# Side-chain replacements in a minibinder against a bacterial STAS/SEC14 domain-containing protein

Target sequence: MSLNREWRHGEQQAWFEAPDILWARFRGAITLETSVWSCGVYREMADAQRFYLAADITDSHLSPESRRYLVDHAQAGWFLGVVYIGAAMEQKATTKSLMVGAMLSGGMRLDTAYVDSAEEARAWIARHREAAARTG

Starting minibinder: PPLSPESDEGLYELAQEIFEDLEENPDNPFVREEYREFAKEIVAFVRRSRASERTREKLREILELLES

Predicted structure:
Amino acid sequence: MSLNREWRHGEQQAWFEAPDILWARFRGAITLETSVWSCGVYREMADAQRFYLAADITDSHLSPESRRYLVDHAQAGWFLGVVYIGAAMEQKATTKSLMVGAMLSGGMRLDTAYVDSAEEARAWIARHREAAARTG
Amino acid sequence: PPLSPESDEGLYELAQEIFEDLEENPDNPFVREEYREFAKEIVAFVRRSRASERTREKLREILELLES
């Protein structure tokens, strides 16, 4: 039994922060194998609860195969919201395309944000939590 | 199956962001190529989805910008 919820795949890592944030750090070329791994992490977390994904994608890029895998397999219903940290303009284009696919596949709203730091990600998540609690 | 009003609104808002990205970066070939790659997949999906007419129209406007 482990009380630590951390996952690693090469230089990529993810860790859970209670009550509902999954942090992820991606670096460099993101291969198909990495996308399969990351969806596995998201699915494992989603089996327990929906969660916020706070993904640091600084200096990373998706291969075409990775992009297609995420389009085909990521589900909006896994997430309460998604915050991307450190996205360059090209990565914003890629990730917005992914979010369109996730919402179409899942048939539900998925709020996203682009920020420059973990502190900003926390602030956005806090505001989103408060708004969601007020509307039900 | 039709999108809920909330899901359709979320999709519309994201499509609006993509449209704005293209308008703000008209000469960035990397941005345009990224959106073009996913546009091929999204067009087929949208044609069979029950997205609202205004959302479908926004997606068509994105495709027109990419083809211009």

All structures and outcomes here are computed predictions, not measurements.

1. The starting design, our initial template, receives asparagine 25 to leucine and tyrosine 35 to arginine. Asn25, in a loop, grazes target Met89, while Tyr35, in helix 2, rests on target Ala93. Versus the template, this variant is probably the weaker binder, and it is set aside. It has no reliable modelled placement, so any explanation is tentative: an arginine near target Lys96 may meet repulsion.

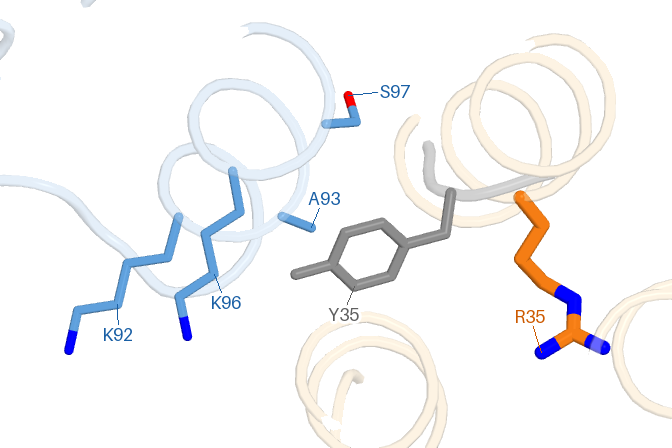
Binder tyrosine 35 to arginine near target Lys92, Ala93, Lys96 and Ser97, with the old side chain gray, the new one orange and the target blue. Only one of the repeated predictions is pictured each time, with dashes for its possible hydrogen bonds; the text follows the consensus of the predictions, so the two can differ.

2. In helix 1, the replacements are glutamate 9 to phenylalanine and glutamate 13 to tryptophan. Glu9 brushes target Arg109, and Glu13 forms a salt bridge with it. Relative to the template, the pair is likely detrimental to binding. The new contacts are uncertain, but removing negative charge beside an arginine is a plausible cost.

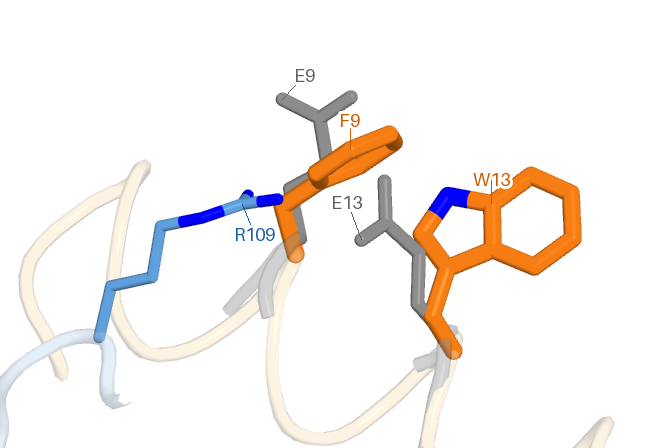
Binder glutamate 9 to phenylalanine and glutamate 13 to tryptophan near target Arg109, with the variant laid onto the template's pose.

3. Further along helix 1 come glutamate 17 to leucine and aspartate 21 to tyrosine. Both original residues form salt bridges with target Lys96, and Glu17 also lies against it. It would seem that these replacements leave predicted affinity lower. The binder's position becomes doubtful, perhaps because neither new side chain can balance the lysine's charge.

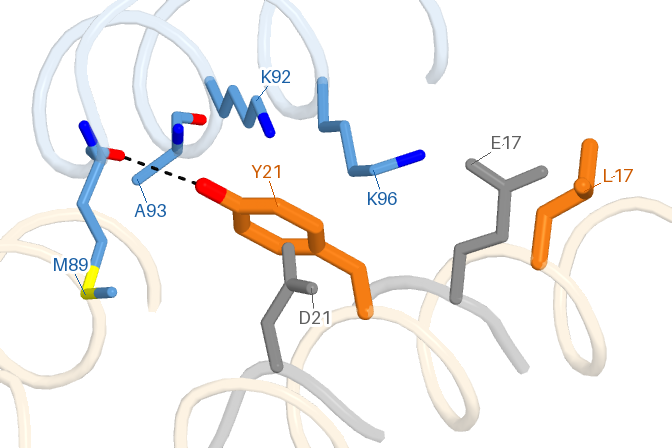
Binder glutamate 17 to leucine and aspartate 21 to tyrosine near target Met89, Lys92, Ala93 and Lys96.

4. This variant carries phenylalanine 38 to arginine alone, in helix 2, where the ring sits against target Ser97. Its affinity probably rises far above the template's, and it becomes the new template. Arg38 hydrogen-bonds to target Ser97 and lies along both that residue and target Val100. Nearby, binder Ile18 shifts from target Lys96 to Val100, and the backbone of binder Glu34 gains a hydrogen bond to target Ser97. Arginine's long, flexible stem and polar tip may suit this partly polar surface better than a rigid ring.

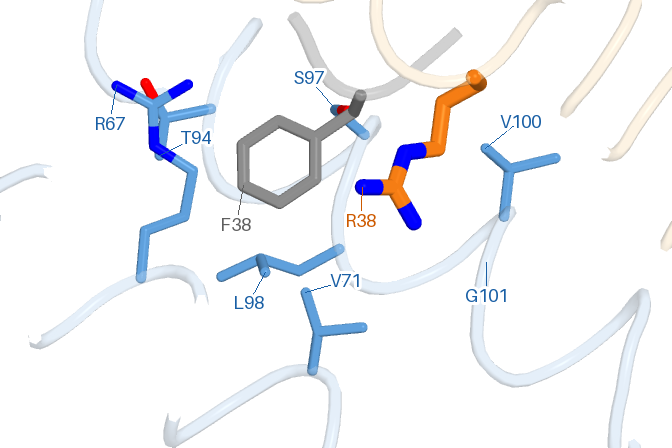
Binder phenylalanine 38 to arginine among target Arg67, Val71, Ser97 and Val100.

5. Next are tyrosine 35 to phenylalanine and arginine 50 to threonine. Tyr35 now covers target Ala93, Lys96 and Ser97, while loop residue Arg50 skims target Leu104 and Ser105. Should these replacements be made, recognition of the target is expected to continue about unaltered, so the template stays. Phe35 keeps the same partners, and Thr50 has no lasting contact. Both the tyrosine hydroxyl and the long side chain at 50 appear dispensable.

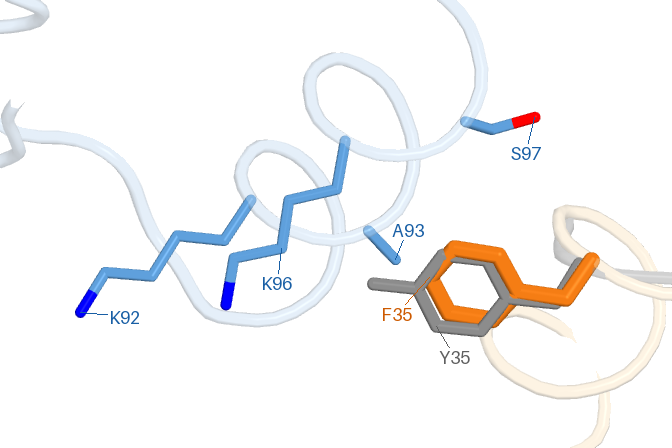
Binder tyrosine 35 to phenylalanine beside target Lys92, Ala93, Lys96 and Ser97.

6. Aspartate 21 to glutamine is combined with valine 31 to methionine. Asp21 pairs with target Lys96, and Val31, in helix 2, touches target Ala93. Versus the template, this variant is probably a much weaker binder. No dependable binding arrangement emerges. Glutamine cannot form the salt bridge, and methionine may be too long for its site, but the two effects cannot be separated.

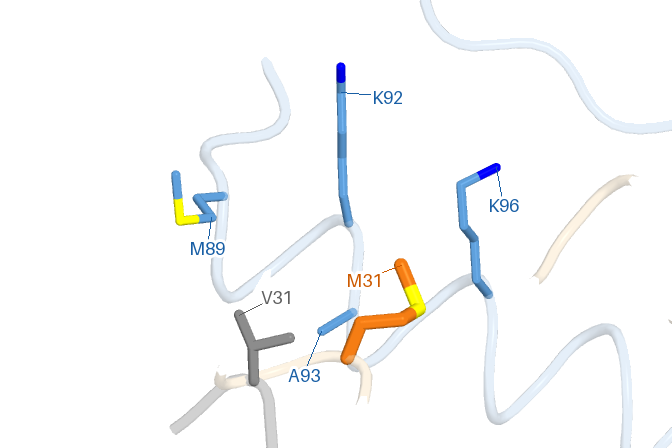
Binder valine 31 to methionine near target Met89, Lys92, Ala93 and Lys96.

7. The replacements here are isoleucine 18 to valine and valine 31 to lysine. Ile18 reaches from helix 1 to target Val100, and Val31 meets target Ala93. The pair is likely very detrimental to binding relative to the template. Again the modelled complex is unreliable. Shortening residue 18 may loosen a hydrophobic contact, while Lys31 would bring positive charge toward target Lys92 and Lys96.

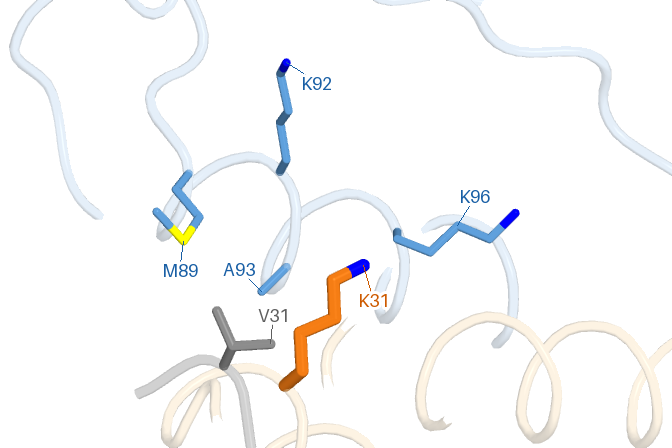
Binder valine 31 to lysine near target Met89, Lys92, Ala93 and Lys96.

8. This variant has leucine 11 to tyrosine and glutamate 34 to leucine. Leu11, in helix 1, nestles against target Met103 and Leu104. Glu34, in helix 2, forms a salt bridge with target Arg67, touches target Ala93 and Thr94, and hydrogen-bonds to the latter. It would seem that the pair leaves predicted affinity lower. Leu34 keeps nonpolar contact with those partners, and Tyr11 hydrogen-bonds to the target backbone at Met103, Gly107 and Met108. However, the binder shifts, losing the links from its Ser7 to target Gly107 and from its Glu13 to target Arg109. The bulky tyrosine may be displacing helix 1.

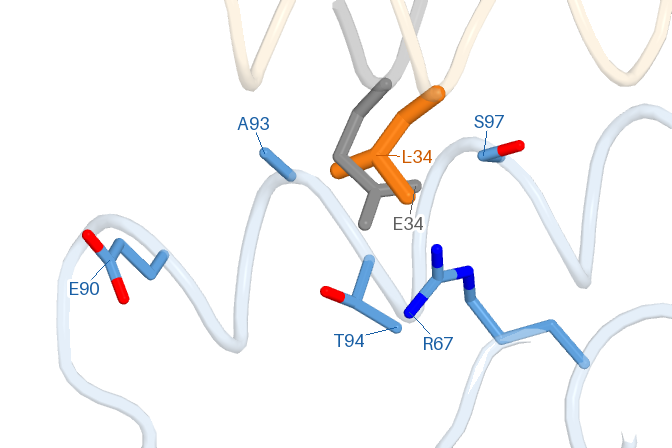
Binder glutamate 34 to leucine among target Arg67, Glu90, Ala93, Thr94 and Ser97.

9. Serine 7 to tyrosine comes with arginine 38 to histidine. Ser7, early in helix 1, hydrogen-bonds to the backbone of target Gly107, and Arg38 engages target Ser97 and Val100. The variant's affinity probably sinks far below the template's. Tyr7 instead bonds to the backbone of target Met103, and His38 keeps both of the arginine's partners, so the new contacts alone explain little. Binder Leu3 and Leu14 lose touch with target Gly107 and Lys96 respectively, suggesting that the rings disturb the fit.

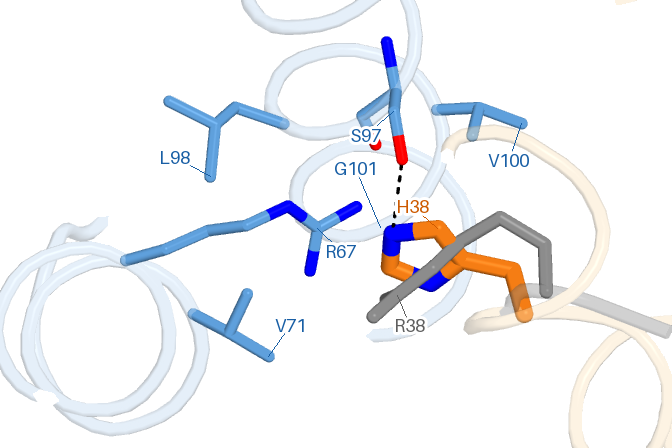
Binder arginine 38 to histidine among target Arg67, Val71, Ser97 and Val100.

10. Now the replacements are serine 7 to valine and glutamate 34 to isoleucine. Ser7 bonds to the backbone of target Gly107, and Glu34 has polar links to target Arg67 and Thr94. Should both be made, recognition of the target is predicted to improve, and this variant becomes the template. Val7 lies against target Gly107 and Met108. Ile34 contacts target Arg67 and Ala93 and retains the backbone hydrogen bond to target Ser97. Compact hydrophobic groups may repay the lost polar bonds, which must compete with water anyway. Leucine at 34 fared differently, but had a different companion, so neither replacement can claim the gain alone.

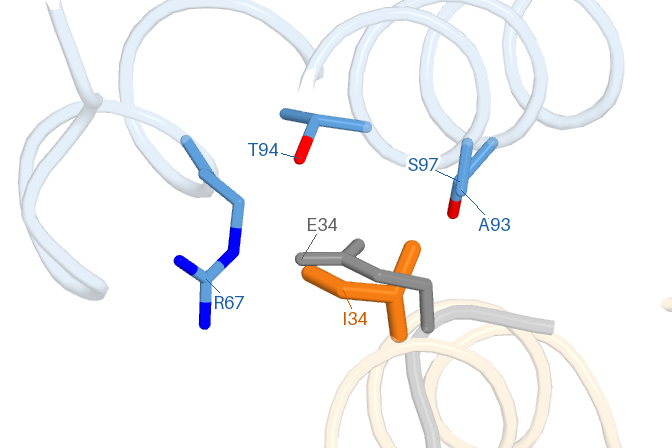
Binder glutamate 34 to isoleucine among target Arg67, Ala93, Thr94 and Ser97.

11. In helix 2, glutamate 33 to alanine accompanies arginine 38 to aspartate. Glu33 has no persistent partner, while Arg38 lies across target Ser97 and Val100. Versus the template, this variant is probably far weaker at binding. Ala33 stays clear of the target, and Asp38 gains a salt bridge with target Arg67 and a hydrogen bond to target Ser97. Yet binder Leu11 leaves target Met103 and Leu104. The short aspartate may satisfy its partners at the expense of hydrophobic contact elsewhere.

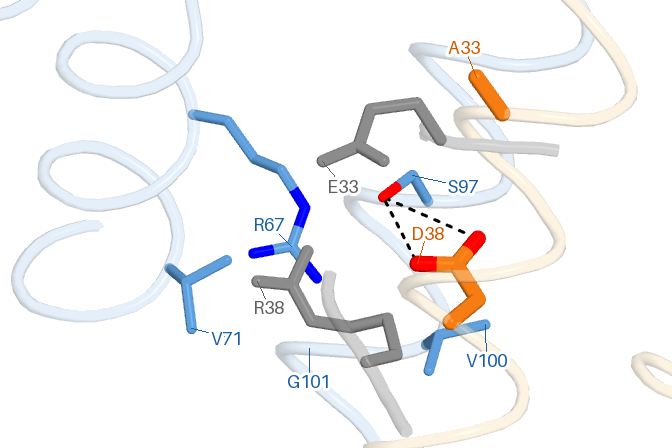
Binder arginine 38 to aspartate and glutamate 33 to alanine near target Arg67, Val71, Ser97 and Val100.

12. Helix 1 receives leucine 14 to alanine and isoleucine 18 to tryptophan. Leu14 sits among target Lys96, Met99 and Val100, and Ile18 also touches that valine. Relative to the template, the pair is likely highly detrimental to binding. Ala14 hardly reaches the target, while Trp18 spreads over target Lys96, Ser97 and Val100, and binder Glu17 loses its salt bridge with that lysine. Extra bulk one turn away apparently cannot substitute for the leucine.

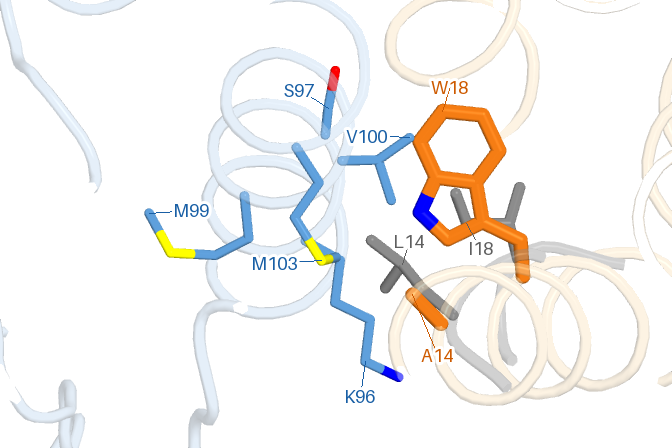
Binder leucine 14 to alanine and isoleucine 18 to tryptophan against target Lys96, Ser97, Met99, Val100 and Met103.

13. This variant pairs glutamate 17 to glutamine with isoleucine 18 to phenylalanine. Glu17 is salt-bridged to target Lys96, and Ile18 meets target Val100. It would seem that these replacements leave predicted affinity much lower. Gln17 still touches the lysine, but without the charge pairing. Phe18 covers target Lys96, Ser97 and Val100, while binder Tyr35 and Arg38 lose contact with target Lys96 and Val100 respectively. The ring may be crowding out helix 2.

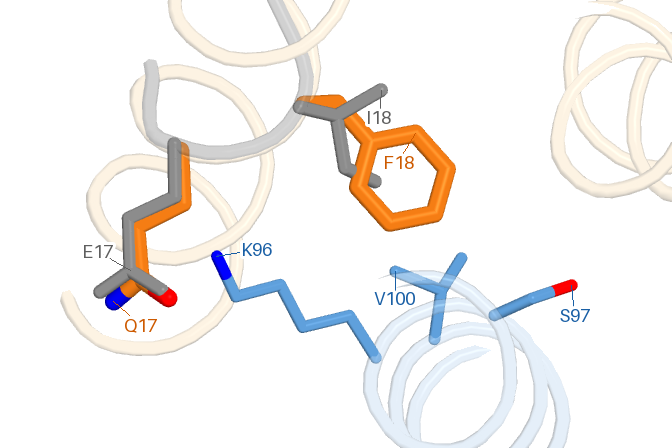
Binder glutamate 17 to glutamine and isoleucine 18 to phenylalanine beside target Lys96, Ser97 and Val100.

14. Isoleucine 18 to valine now joins tyrosine 35 to tryptophan. Ile18 contacts target Val100, and Tyr35 spans target Ala93, Lys96 and Ser97. The variant's affinity probably falls below the template's. Val18 only grazes target Val100, and Trp35 reaches toward that residue, leaving target Ala93. Binder Ile34 also loses target Ala93 and its backbone bond to target Ser97. Redistributing bulk between the helices seems to spoil their fit.

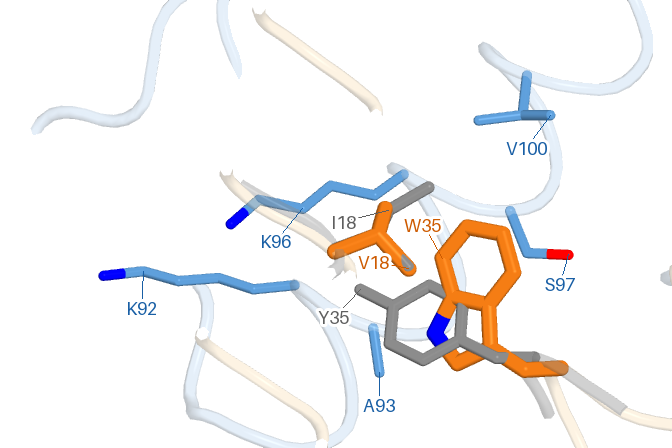
Binder isoleucine 18 to valine and tyrosine 35 to tryptophan near target Ala93, Lys96, Ser97 and Val100.

15. In helix 1, the replacements are glutamate 6 to isoleucine and leucine 11 to phenylalanine. Glu6 has a backbone hydrogen bond with target Arg109, and Leu11 touches target Met103 and Leu104. Should these be made, recognition of the target is expected to deteriorate. Ile6 keeps the backbone bond, and Phe11 extends to target Gly107, which binder Val7 no longer contacts. As with tyrosine, a ring at 11 may be too large, though losing an acid near target Arg109 could also matter.

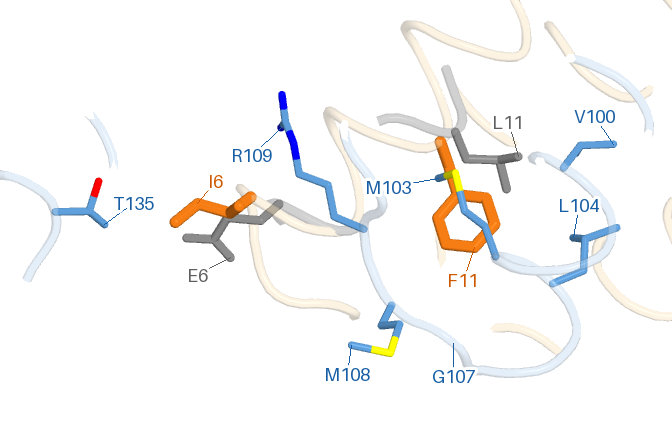
Binder glutamate 6 to isoleucine and leucine 11 to phenylalanine near target Met103, Leu104, Gly107 and Arg109.

16. Glycine 10 to alanine is combined with valine 31 to isoleucine. Gly10, in helix 1, scarcely meets target Met103 and Arg109, while Val31 now rests on target Met89. Versus the template, this variant is probably the stronger binder, and it is carried forward. Ala10 settles against target Arg109, whereas Ile31 only brushes target Ala93. Binder Glu33 gains a salt bridge with target Arg67, although binder Glu13 loses its bridge with target Arg109. Alanine may fill a small gap and stabilize the helix, but its contribution is not isolated.

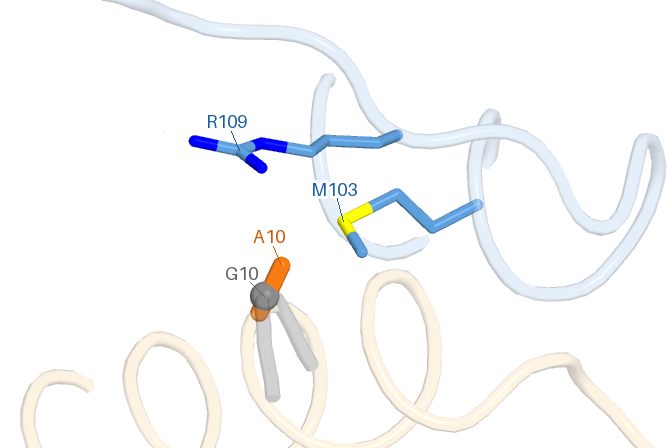
Binder glycine 10 to alanine beside target Met103 and Arg109.

That variant is the best overall, with a confidently modelled interface and predicted binding far above the starting design's. It carries the new residues Val7, Ala10, Ile31, Ile34 and Arg38.

Final minibinder: PPLSPEVDEALYELAQEIFEDLEENPDNPFIREIYRERAKEIVAFVRRSRASERTREKLREILELLES

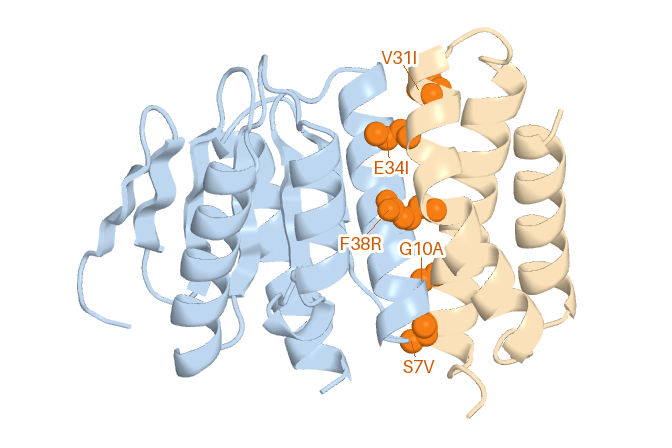
The final complex, with the target pale blue, the binder pale orange and the side chains that differ from the start as orange spheres.

The predictions favor a binder that lays two helices along the target's helical stretch from Met89 to Leu104. Helix 1 supplies medium-sized aliphatic residues: Leu11 for target Met103 and Leu104, Leu14 for target Met99 and Val100, and Ile18 for target Val100. Small nonpolar residues at binder positions 7 and 10 meet the target's loop at Met108 and Arg109. On helix 2, the favored residues are isoleucine at 34 and tyrosine or phenylalanine at 35, around target Ala93 and Ser97, with binder Phe45 retained against target Leu104. Arginine at binder position 38 is the only individually demonstrated gain in predicted binding, and it reaches target Val71, Ser97 and Val100 despite lying close to target Arg68.

Around this core, the favored design keeps acids facing the target's positive charges: binder Glu17 and Asp21 for target Lys96, binder Glu33 and Glu37 for target Arg67, and binder Glu41 for target Arg68. The predictions argue against neutralizing binder position 17 or 21, placing rings at 7, 11 or 18, shrinking 14 or 18, putting long side chains at 31, using arginine or tryptophan at 35, and shortening 38. These cautions come from paired replacements, so each is provisional.